The target, a halobacterial output domain-containing protein from Natrialba (possibly a single domain of it): METKLLFSILEEIGEKETRNIADLPPLSDSIDVDALTRLAESKGIAVKFEYCGYEILVEDREVTVL

The starting antibody Fv, heavy and light variable domains: VH: EVQLQQSGPDLVKPGASVKISCKTSGYSSTKFIMHWVKQSHGKSLEWIGGIIINQDLISYNQKFKDKATMTVDKSSSTGYMELRSLTSEDSAVYYCTRTNYFPFEPTLKDYWGQGTLVTVSS VL: DIQMTQTTSSLSASLGDRVTITCSASQGISSRVNWYQQKPDGTVKLLIYYADKLYSGVPSRFSGSGSGTDYSLTISNLEPEDIATYYCQQFQELPWTFGGGTKLEIK

Predicted starting complex, target first:
Amino acid sequence: METKLLFSILEEIGEKETRNIADLPPLSDSIDVDALTRLAESKGIAVKFEYCGYEILVEDREVTVL
Amino acid sequence: EVQLQQSGPDLVKPGASVKISCKTSGYSSTKFIMHWVKQSHGKSLEWIGGIIINQDLISYNQKFKDKATMTVDKSSSTGYMELRSLTSEDSAVYYCTRTNYFPFEPTLKDYWGQGTLVTVSS
Amino acid sequence: DIQMTQTTSSLSASLGDRVTITCSASQGISSRVNWYQQKPDGTVKLLIYYADKLYSGVPSRFSGSGSGTDYSLTISNLEPEDIATYYCQQFQELPWTFGGGTKLEIK
């Protein structure tokens, strides 16, 4: 499954952690990635979850680290 | 110490498919991202897509979504890219690259294969 | 998609010269730009990452600078092994895109 959104989450956290994204823990340990991808395709949906000690907000296909 | 060895070159007919391999030698972990890049003769480089192996995540450039399929065999440290429905516009050199992707030195690693020439001839 | 433009496609210089290769992005990329060298035999290597950081093993005569939409690669004290084509590449957003390349020849 191609997931530009999931790539974006990893890039944001990699920058904040000063870590290569290849070294980050699996995103699937923190959220059902298939479900997140499906929900992100819907308008008017916001999803918030914790990953690597950060709160991640996904809204309108945009990623914000809170 | 890490080297990427690509298969080929390939001479193929229009409408056929080709599968290019990219084998990593030396010590290799799954903590890398493999990318594929196209270079048409006399033209710039185009990013096809990438696989984050530890995440089981694949991202394609939308331009190539219906043309390319990328896979990885973790047990052999070999990545593959299949190009389908070949036309003369697919004639190019194709590179695989392996990187642990940003942001920081000293942990950045960036390796490129030697390239695979694909020629589509009628 | 972000377009990367290298307006100089070919450049000729003498050994020992200082040369500067430029690259423009169609929008701000916050220094998220890499520079690659492609030798005539097709070998591709990273030179500069994140606009101005020297990749491990790259000679210090290579340097990068710039901000916003405008970036450059500088080669001081040009050497014969520097005959190559140089590409900028942005990583601000997917898909990653490359400039058209600048071919450097030594006269």

The site ran along a target helix bearing Leu6, Phe7, Leu10, Glu11 and Glu15, through a loop at Thr18 to Asn20, and on past Ile21 to Leu27. At the start, CDR-H2 covered the helix's hydrophobic residues, CDR-H3 met its glutamates and the following loop, and the light chain reached target Lys4, Phe7 and Glu15. Numbering is sequential along each chain. All structures and binding outcomes here were computed, not measured. Each variant was made from the best design so far, called the template.

Heavy-chain Lys31→Ser + light-chain Glu93→Gly left predicted binding about unchanged, and the template stayed. The lysine had only grazed target Ala22 and Asp23, and the glutamate had no steady partner, so there may have been little to lose. The variant's own placement was uncertain.

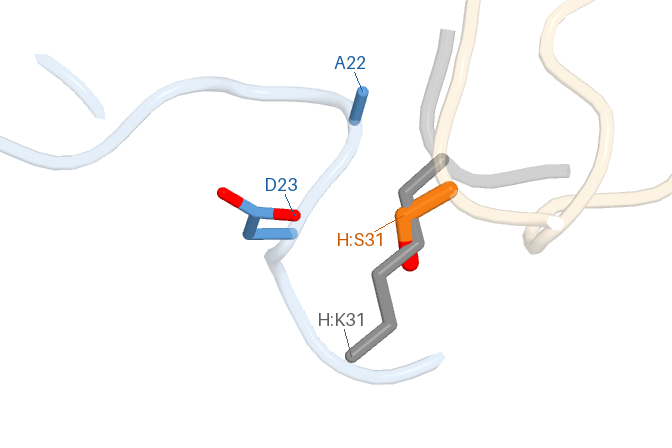
Heavy-chain Lys31→Ser beside target Ala22 and Asp23, with the old side chain gray, the new one orange and target residues blue. The close-ups each come from a single predicted structure, whose polar contacts are dashed; the text counts only contacts that most of the models share.

Heavy-chain Ile52→Pro + Ser59→Lys was predicted to bind worse. Both original CDR-H2 residues had rested against target Phe7, and no reliable pose emerged without them. Proline could have distorted the loop, or lysine could have crowded the aromatic ring with a long, charged side chain.

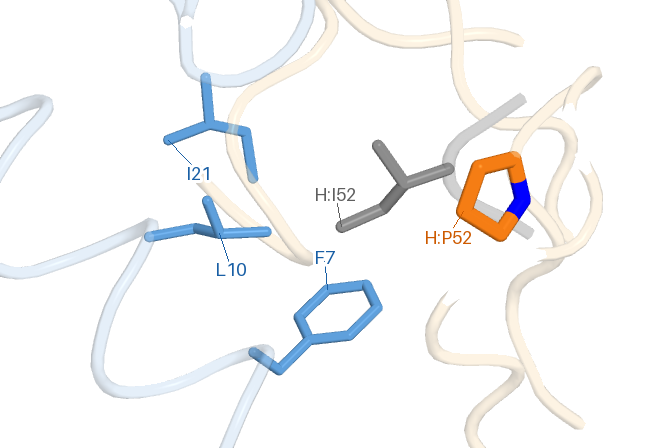
Heavy-chain Ile52→Pro, laid onto the template's pose, with target Phe7, Leu10 and Ile21.

With heavy-chain Asn54→Ser + Asn100→Ser, predicted binding was much the same, and neither change was kept. Ser54 preserved the hydrogen bond to the backbone of target Ala22, while Ser100 drew back from target Asn20. That loss may have been offset in CDR-H2, where Ile52 gained packing against target Ala22 and the Ile58 backbone bonded to target Thr3.

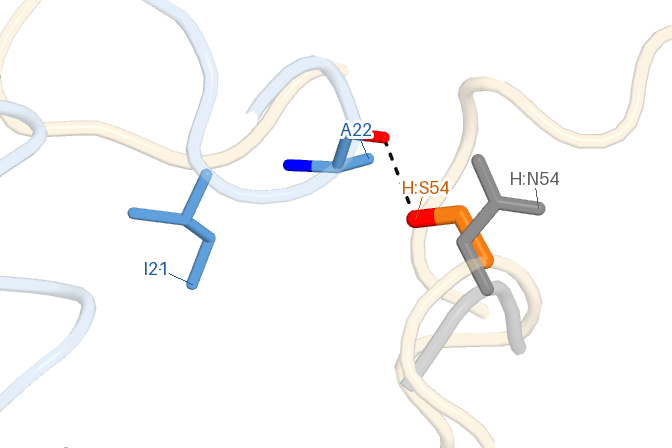
Heavy-chain Asn54→Ser with target Ile21 and Ala22.

The calculation disfavored heavy-chain Gly50→Trp + Ile52→Gln. Gly50 had lain just within reach of target Phe7, against which Ile52 packed. The variant could not be placed with confidence, but tryptophan may have overfilled the space, and polar glutamine is a poorer match than isoleucine for a phenyl ring.

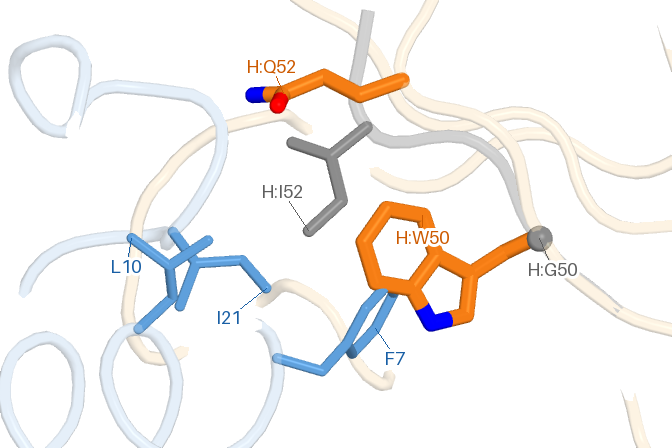
Heavy-chain Gly50→Trp + Ile52→Gln, laid onto the template's pose, with target Phe7, Leu10 and Ile21.

Heavy-chain Lys31→Thr + Thr107→Ile was expected to be a weaker binder. Lys31 had been marginal, near target Ala22 and Asp23, whereas Thr107 in CDR-H3 had hydrogen-bonded to target Asn20. Isoleucine lacks the hydroxyl for that bond, a plausible cause, although the changes were not separated and the new pose was unresolved.

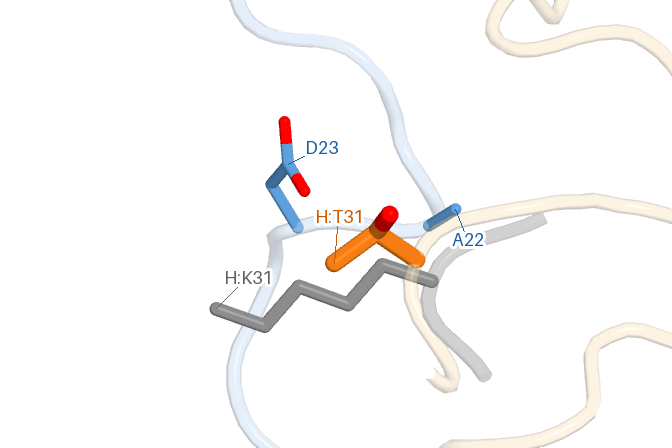
Heavy-chain Lys31→Thr with target Ala22 and Asp23.

Heavy-chain Phe102→Gly + light-chain Pro95→Trp was predicted to bind more tightly and became the template. The phenylalanine had only brushed target Arg19, Asn20 and Ile21, and glycine kept a faint contact with Asn20. In CDR-L3, the proline had skimmed target Lys4, and tryptophan found no steady partner. Heavy-chain Lys31 gained packing against target Asp23, while light-chain Leu94 lost its packing and backbone hydrogen bond with target Lys4. These contacts did not explain the gain, though adding glycine and removing proline could each have let a loop settle differently.

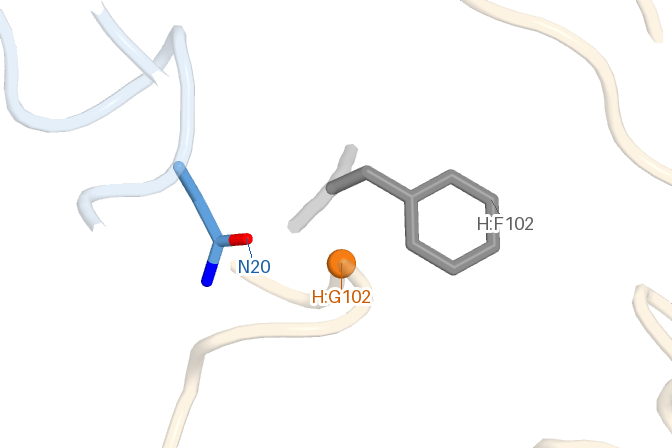
Heavy-chain Phe102→Gly with target Asn20.

Predicted binding was sharply reduced by heavy-chain Ile52→Thr + Ile58→Val + Asn100→Arg. In the template, Ile58 and Asn100 had made only glancing contact with target Thr3 and Asn20, respectively, while Ile52 lay against target Phe7. No dependable structure resulted. Threonine may have weakened that hydrophobic contact, or arginine may have been too bulky near the base of CDR-H3.

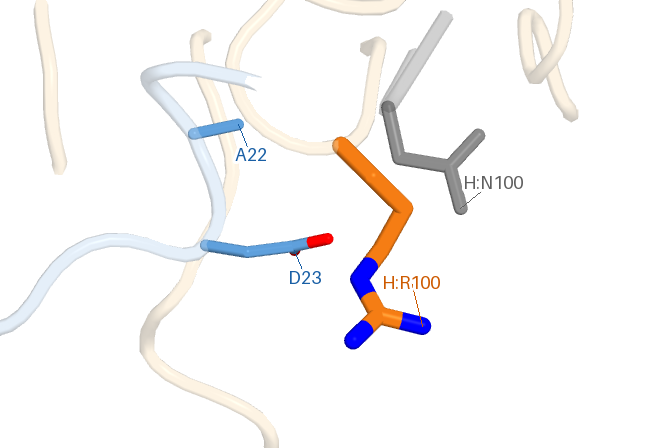
Heavy-chain Asn100→Arg, laid onto the template's pose, with target Ala22 and Asp23.

Heavy-chain Gly102→Trp + Phe104→Lys + light-chain Glu93→Gly was favored by the calculation and carried forward. Trp102 spread across target Thr18, Arg19 and Asn20, a loop that Phe104 had covered and bonded to through its backbone. Lys104 kept only the contact with target Glu15, whose charge it complemented. Heavy-chain Tyr101 added packing against target Phe7 and a backbone hydrogen bond to Asn20, and heavy-chain Pro103 reached target Glu11. The light-chain change removed a negative charge from near that same glutamate. Broad aromatic coverage and better-matched charges probably both helped.

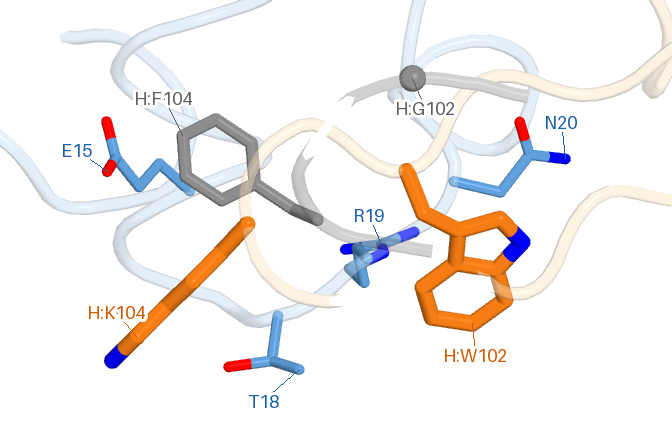
Heavy-chain Gly102→Trp + Phe104→Lys, with the old binder laid onto the new pose, beside target Glu15, Thr18, Arg19 and Asn20.

Heavy-chain Lys31→Ser + Ile58→Val + Asn100→Glu improved predicted binding and gave the next template. Ser31 sat more loosely against target Asp23 than lysine had, Val58 lost the backbone hydrogen bond to target Thr3, and Glu100 lay against target Asn20 as asparagine had. The only added packing was between heavy-chain Ile33 and target Ala22, so the contacts accounted poorly for the result.

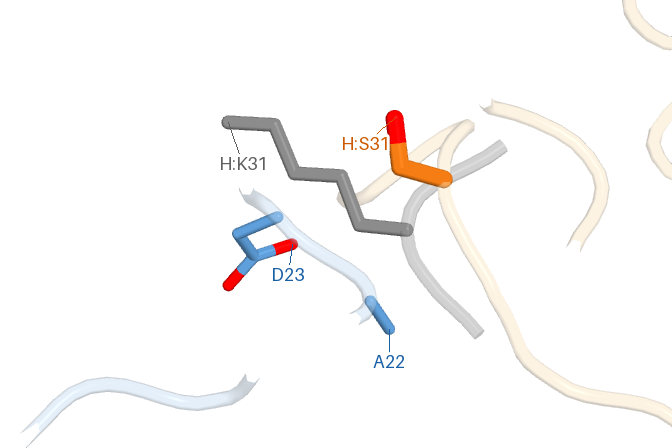
Heavy-chain Lys31→Ser with target Ala22 and Asp23.

The variant with heavy-chain Ile33→Lys + Tyr101→Phe was predicted to bind far more weakly. Ile33 had covered target Ile21 and Ala22. Tyr101 had nestled among target Phe7, Glu11 and Ile21, hydrogen-bonding to Glu11 while its backbone bonded to Asn20 and Ile21. The new pose was unreliable, but phenylalanine lacks the hydroxyl for the glutamate, and lysine would bring charge to a nonpolar patch. Either could have been costly.

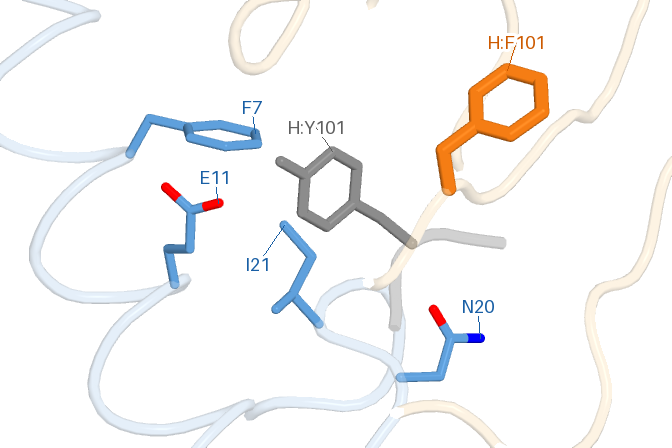
Heavy-chain Tyr101→Phe, laid onto the template's pose, with target Phe7, Glu11, Asn20 and Ile21.

Heavy-chain Tyr101→Gln + light-chain Gly93→Thr was expected to be a much weaker binder. Glutamine kept none of the tyrosine's contacts and lay against target Asp23 instead, while neighboring heavy-chain Pro103 came away from target Gly14 and Glu15. The light-chain change merely traded a faint contact with target Phe7 for one with Glu11. Heavy-chain Leu57 and Ser59 gained packing against target Phe7, evidently not enough to compensate. A polar group without the ring seemed unable to hold CDR-H3 in place.

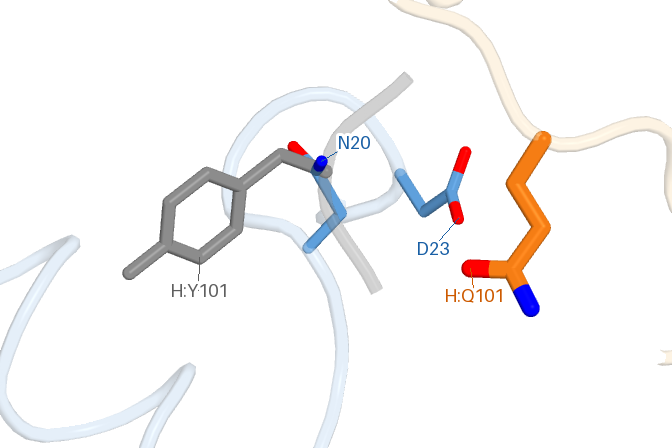
Heavy-chain Tyr101→Gln, with the old binder laid onto the new pose, beside target Asn20 and Asp23.

Light-chain Phe91→Tyr + Leu94→Ile was predicted to bind better and was adopted as the template. Position 91 had no steady target contact before or after, and isoleucine met target Phe7 as leucine had. The differences appeared in the heavy chain, where Ser31 now packed against and hydrogen-bonded to target Asp23, and its backbone bonded to target Asn20. In exchange, heavy-chain Ile33 left target Ala22, Asn54 lost a bond to the target Leu24 backbone, and Lys104 lost a salt bridge with target Glu15. The benefit may have been indirect, through a small shift in how the Fv sat.

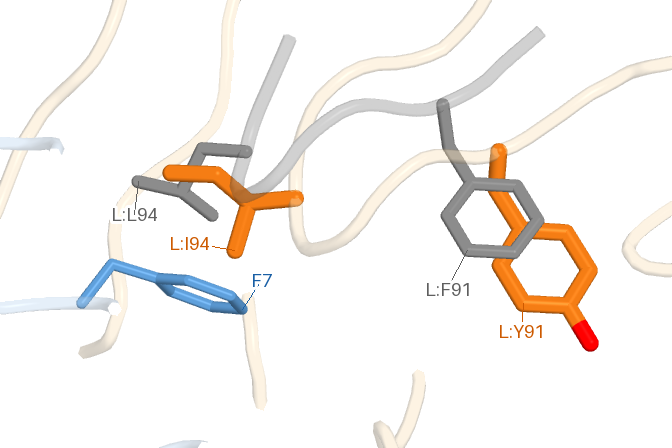
Light-chain Phe91→Tyr + Leu94→Ile with target Phe7.

For heavy-chain Val58→Ile + light-chain Ile94→Phe + Trp95→Ser, predicted binding was essentially unchanged, so the template stood. Phe94 maintained the contact with target Phe7, but Ser95 gave up the packing that tryptophan had by then acquired against target Thr3, Lys4 and Phe7. In the heavy chain, position 58 lost its backbone bond to target Thr3 and Ser31 loosened, while Ile33 and Asn54 recovered their contacts with target Ala22 and Leu24. Gains and losses appeared to cancel.

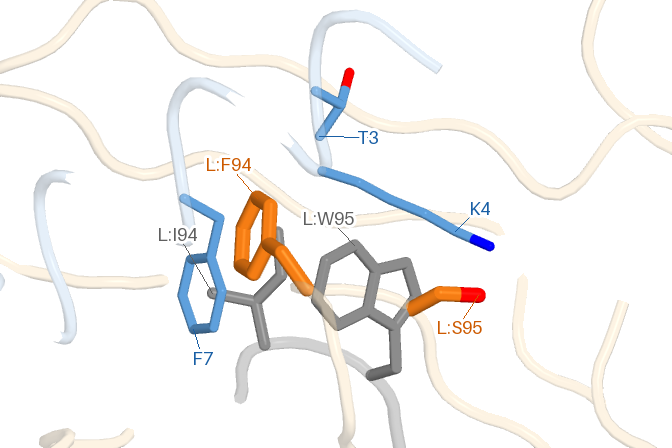
Light-chain Ile94→Phe + Trp95→Ser with target Thr3, Lys4 and Phe7.

Heavy-chain Gln55→Tyr + Pro103→Gly + Lys104→Phe was strongly disfavored by the calculation. Gln55 had fitted against target Leu10 and Pro26 while hydrogen-bonding to the backbone of Pro25 and Leu27. Pro103 had rested on target Glu11, Gly14, Glu15 and Ile21, and Lys104 on target Glu15. With no trustworthy pose, the cause remained open. Tyrosine probably could not reproduce the amide's bonds, glycine would sacrifice both surface and rigidity, and phenylalanine would remove a complementary charge.

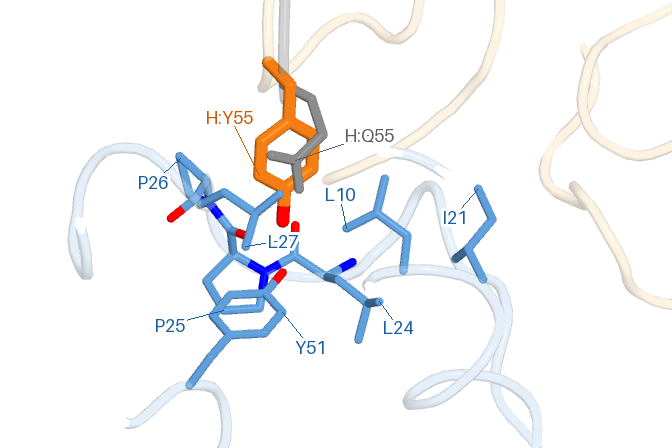
Heavy-chain Gln55→Tyr, laid onto the template's pose, with target residues including Leu10, Pro25, Pro26 and Leu27.

Heavy-chain Val58→Thr + Tyr101→Lys greatly reduced predicted binding. Although lysine could in principle have paired with target Glu11, it only skirted target Asn20 and Asp23, and the tyrosine's network was gone. Thr58 lost the backbone bond to target Thr3, and heavy-chain Ser31 and Asn54 lost their bonds to target Asn20 and Ala22. Every variant replacing Tyr101 had fared far worse, which pointed to that residue, though it was never changed alone.

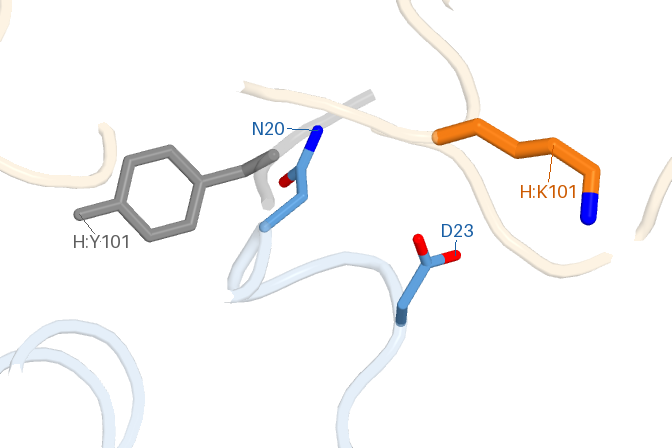
Heavy-chain Tyr101→Lys, with the old binder laid onto the new pose, beside target Asn20 and Asp23.

The best design overall was the template produced by light-chain Phe91→Tyr + Leu94→Ile, and it was predicted to bind far better than the start, with a confidently modelled interface. It differed from the start by heavy-chain Ser31, Val58, Glu100, Trp102 and Lys104, and light-chain Tyr91, Gly93, Ile94 and Trp95.

Its sequence: VH: EVQLQQSGPDLVKPGASVKISCKTSGYSSTSFIMHWVKQSHGKSLEWIGGIIINQDLVSYNQKFKDKATMTVDKSSSTGYMELRSLTSEDSAVYYCTRTEYWPKEPTLKDYWGQGTLVTVSS VL: DIQMTQTTSSLSASLGDRVTITCSASQGISSRVNWYQQKPDGTVKLLIYYADKLYSGVPSRFSGSGSGTDYSLTISNLEPEDIATYYCQQYQGIWWTFGGGTKLEIK

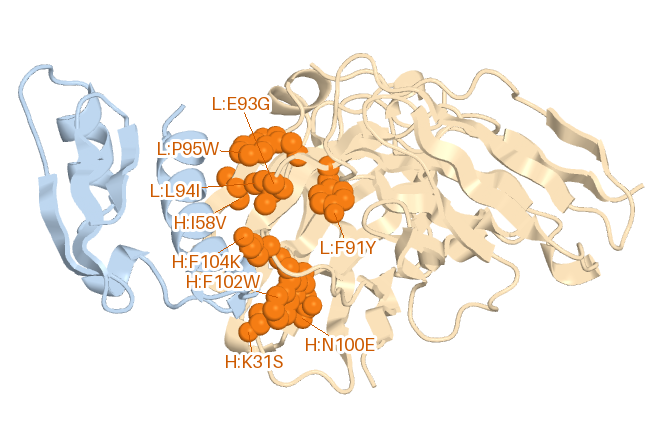
The whole final complex, target pale blue and binder pale orange, with side chains that differ from the start as orange spheres.

Against this target, the predictions favored an interface centered on CDR-H3. Heavy-chain position 101 appeared to need tyrosine, offering a ring to target Phe7 and Ile21 and a hydroxyl to Glu11. Beside it, the favored heavy-chain combination was a broad aromatic at 102 over the target's Thr18 to Asn20 loop, proline at 103 against the helix, and lysine at 104 near target Glu15. In CDR-H2, it was hydrophobic Ile52 against target Phe7, a small hydrogen-bonding residue at 54, and the Gln55 amide reaching exposed target backbone. The light chain seemed more tolerant, with leucine, isoleucine or phenylalanine at 94 all covering target Phe7.

The calculations disfavored variants that replaced heavy-chain Tyr101, put proline or a polar residue at heavy-chain 52, or removed heavy-chain Gln55 and Pro103 together. Bulk at heavy-chain 50, positive charge at 33, 59 or 100, and loss of the hydroxyl at 107 also looked best avoided, although each was tested only alongside other changes.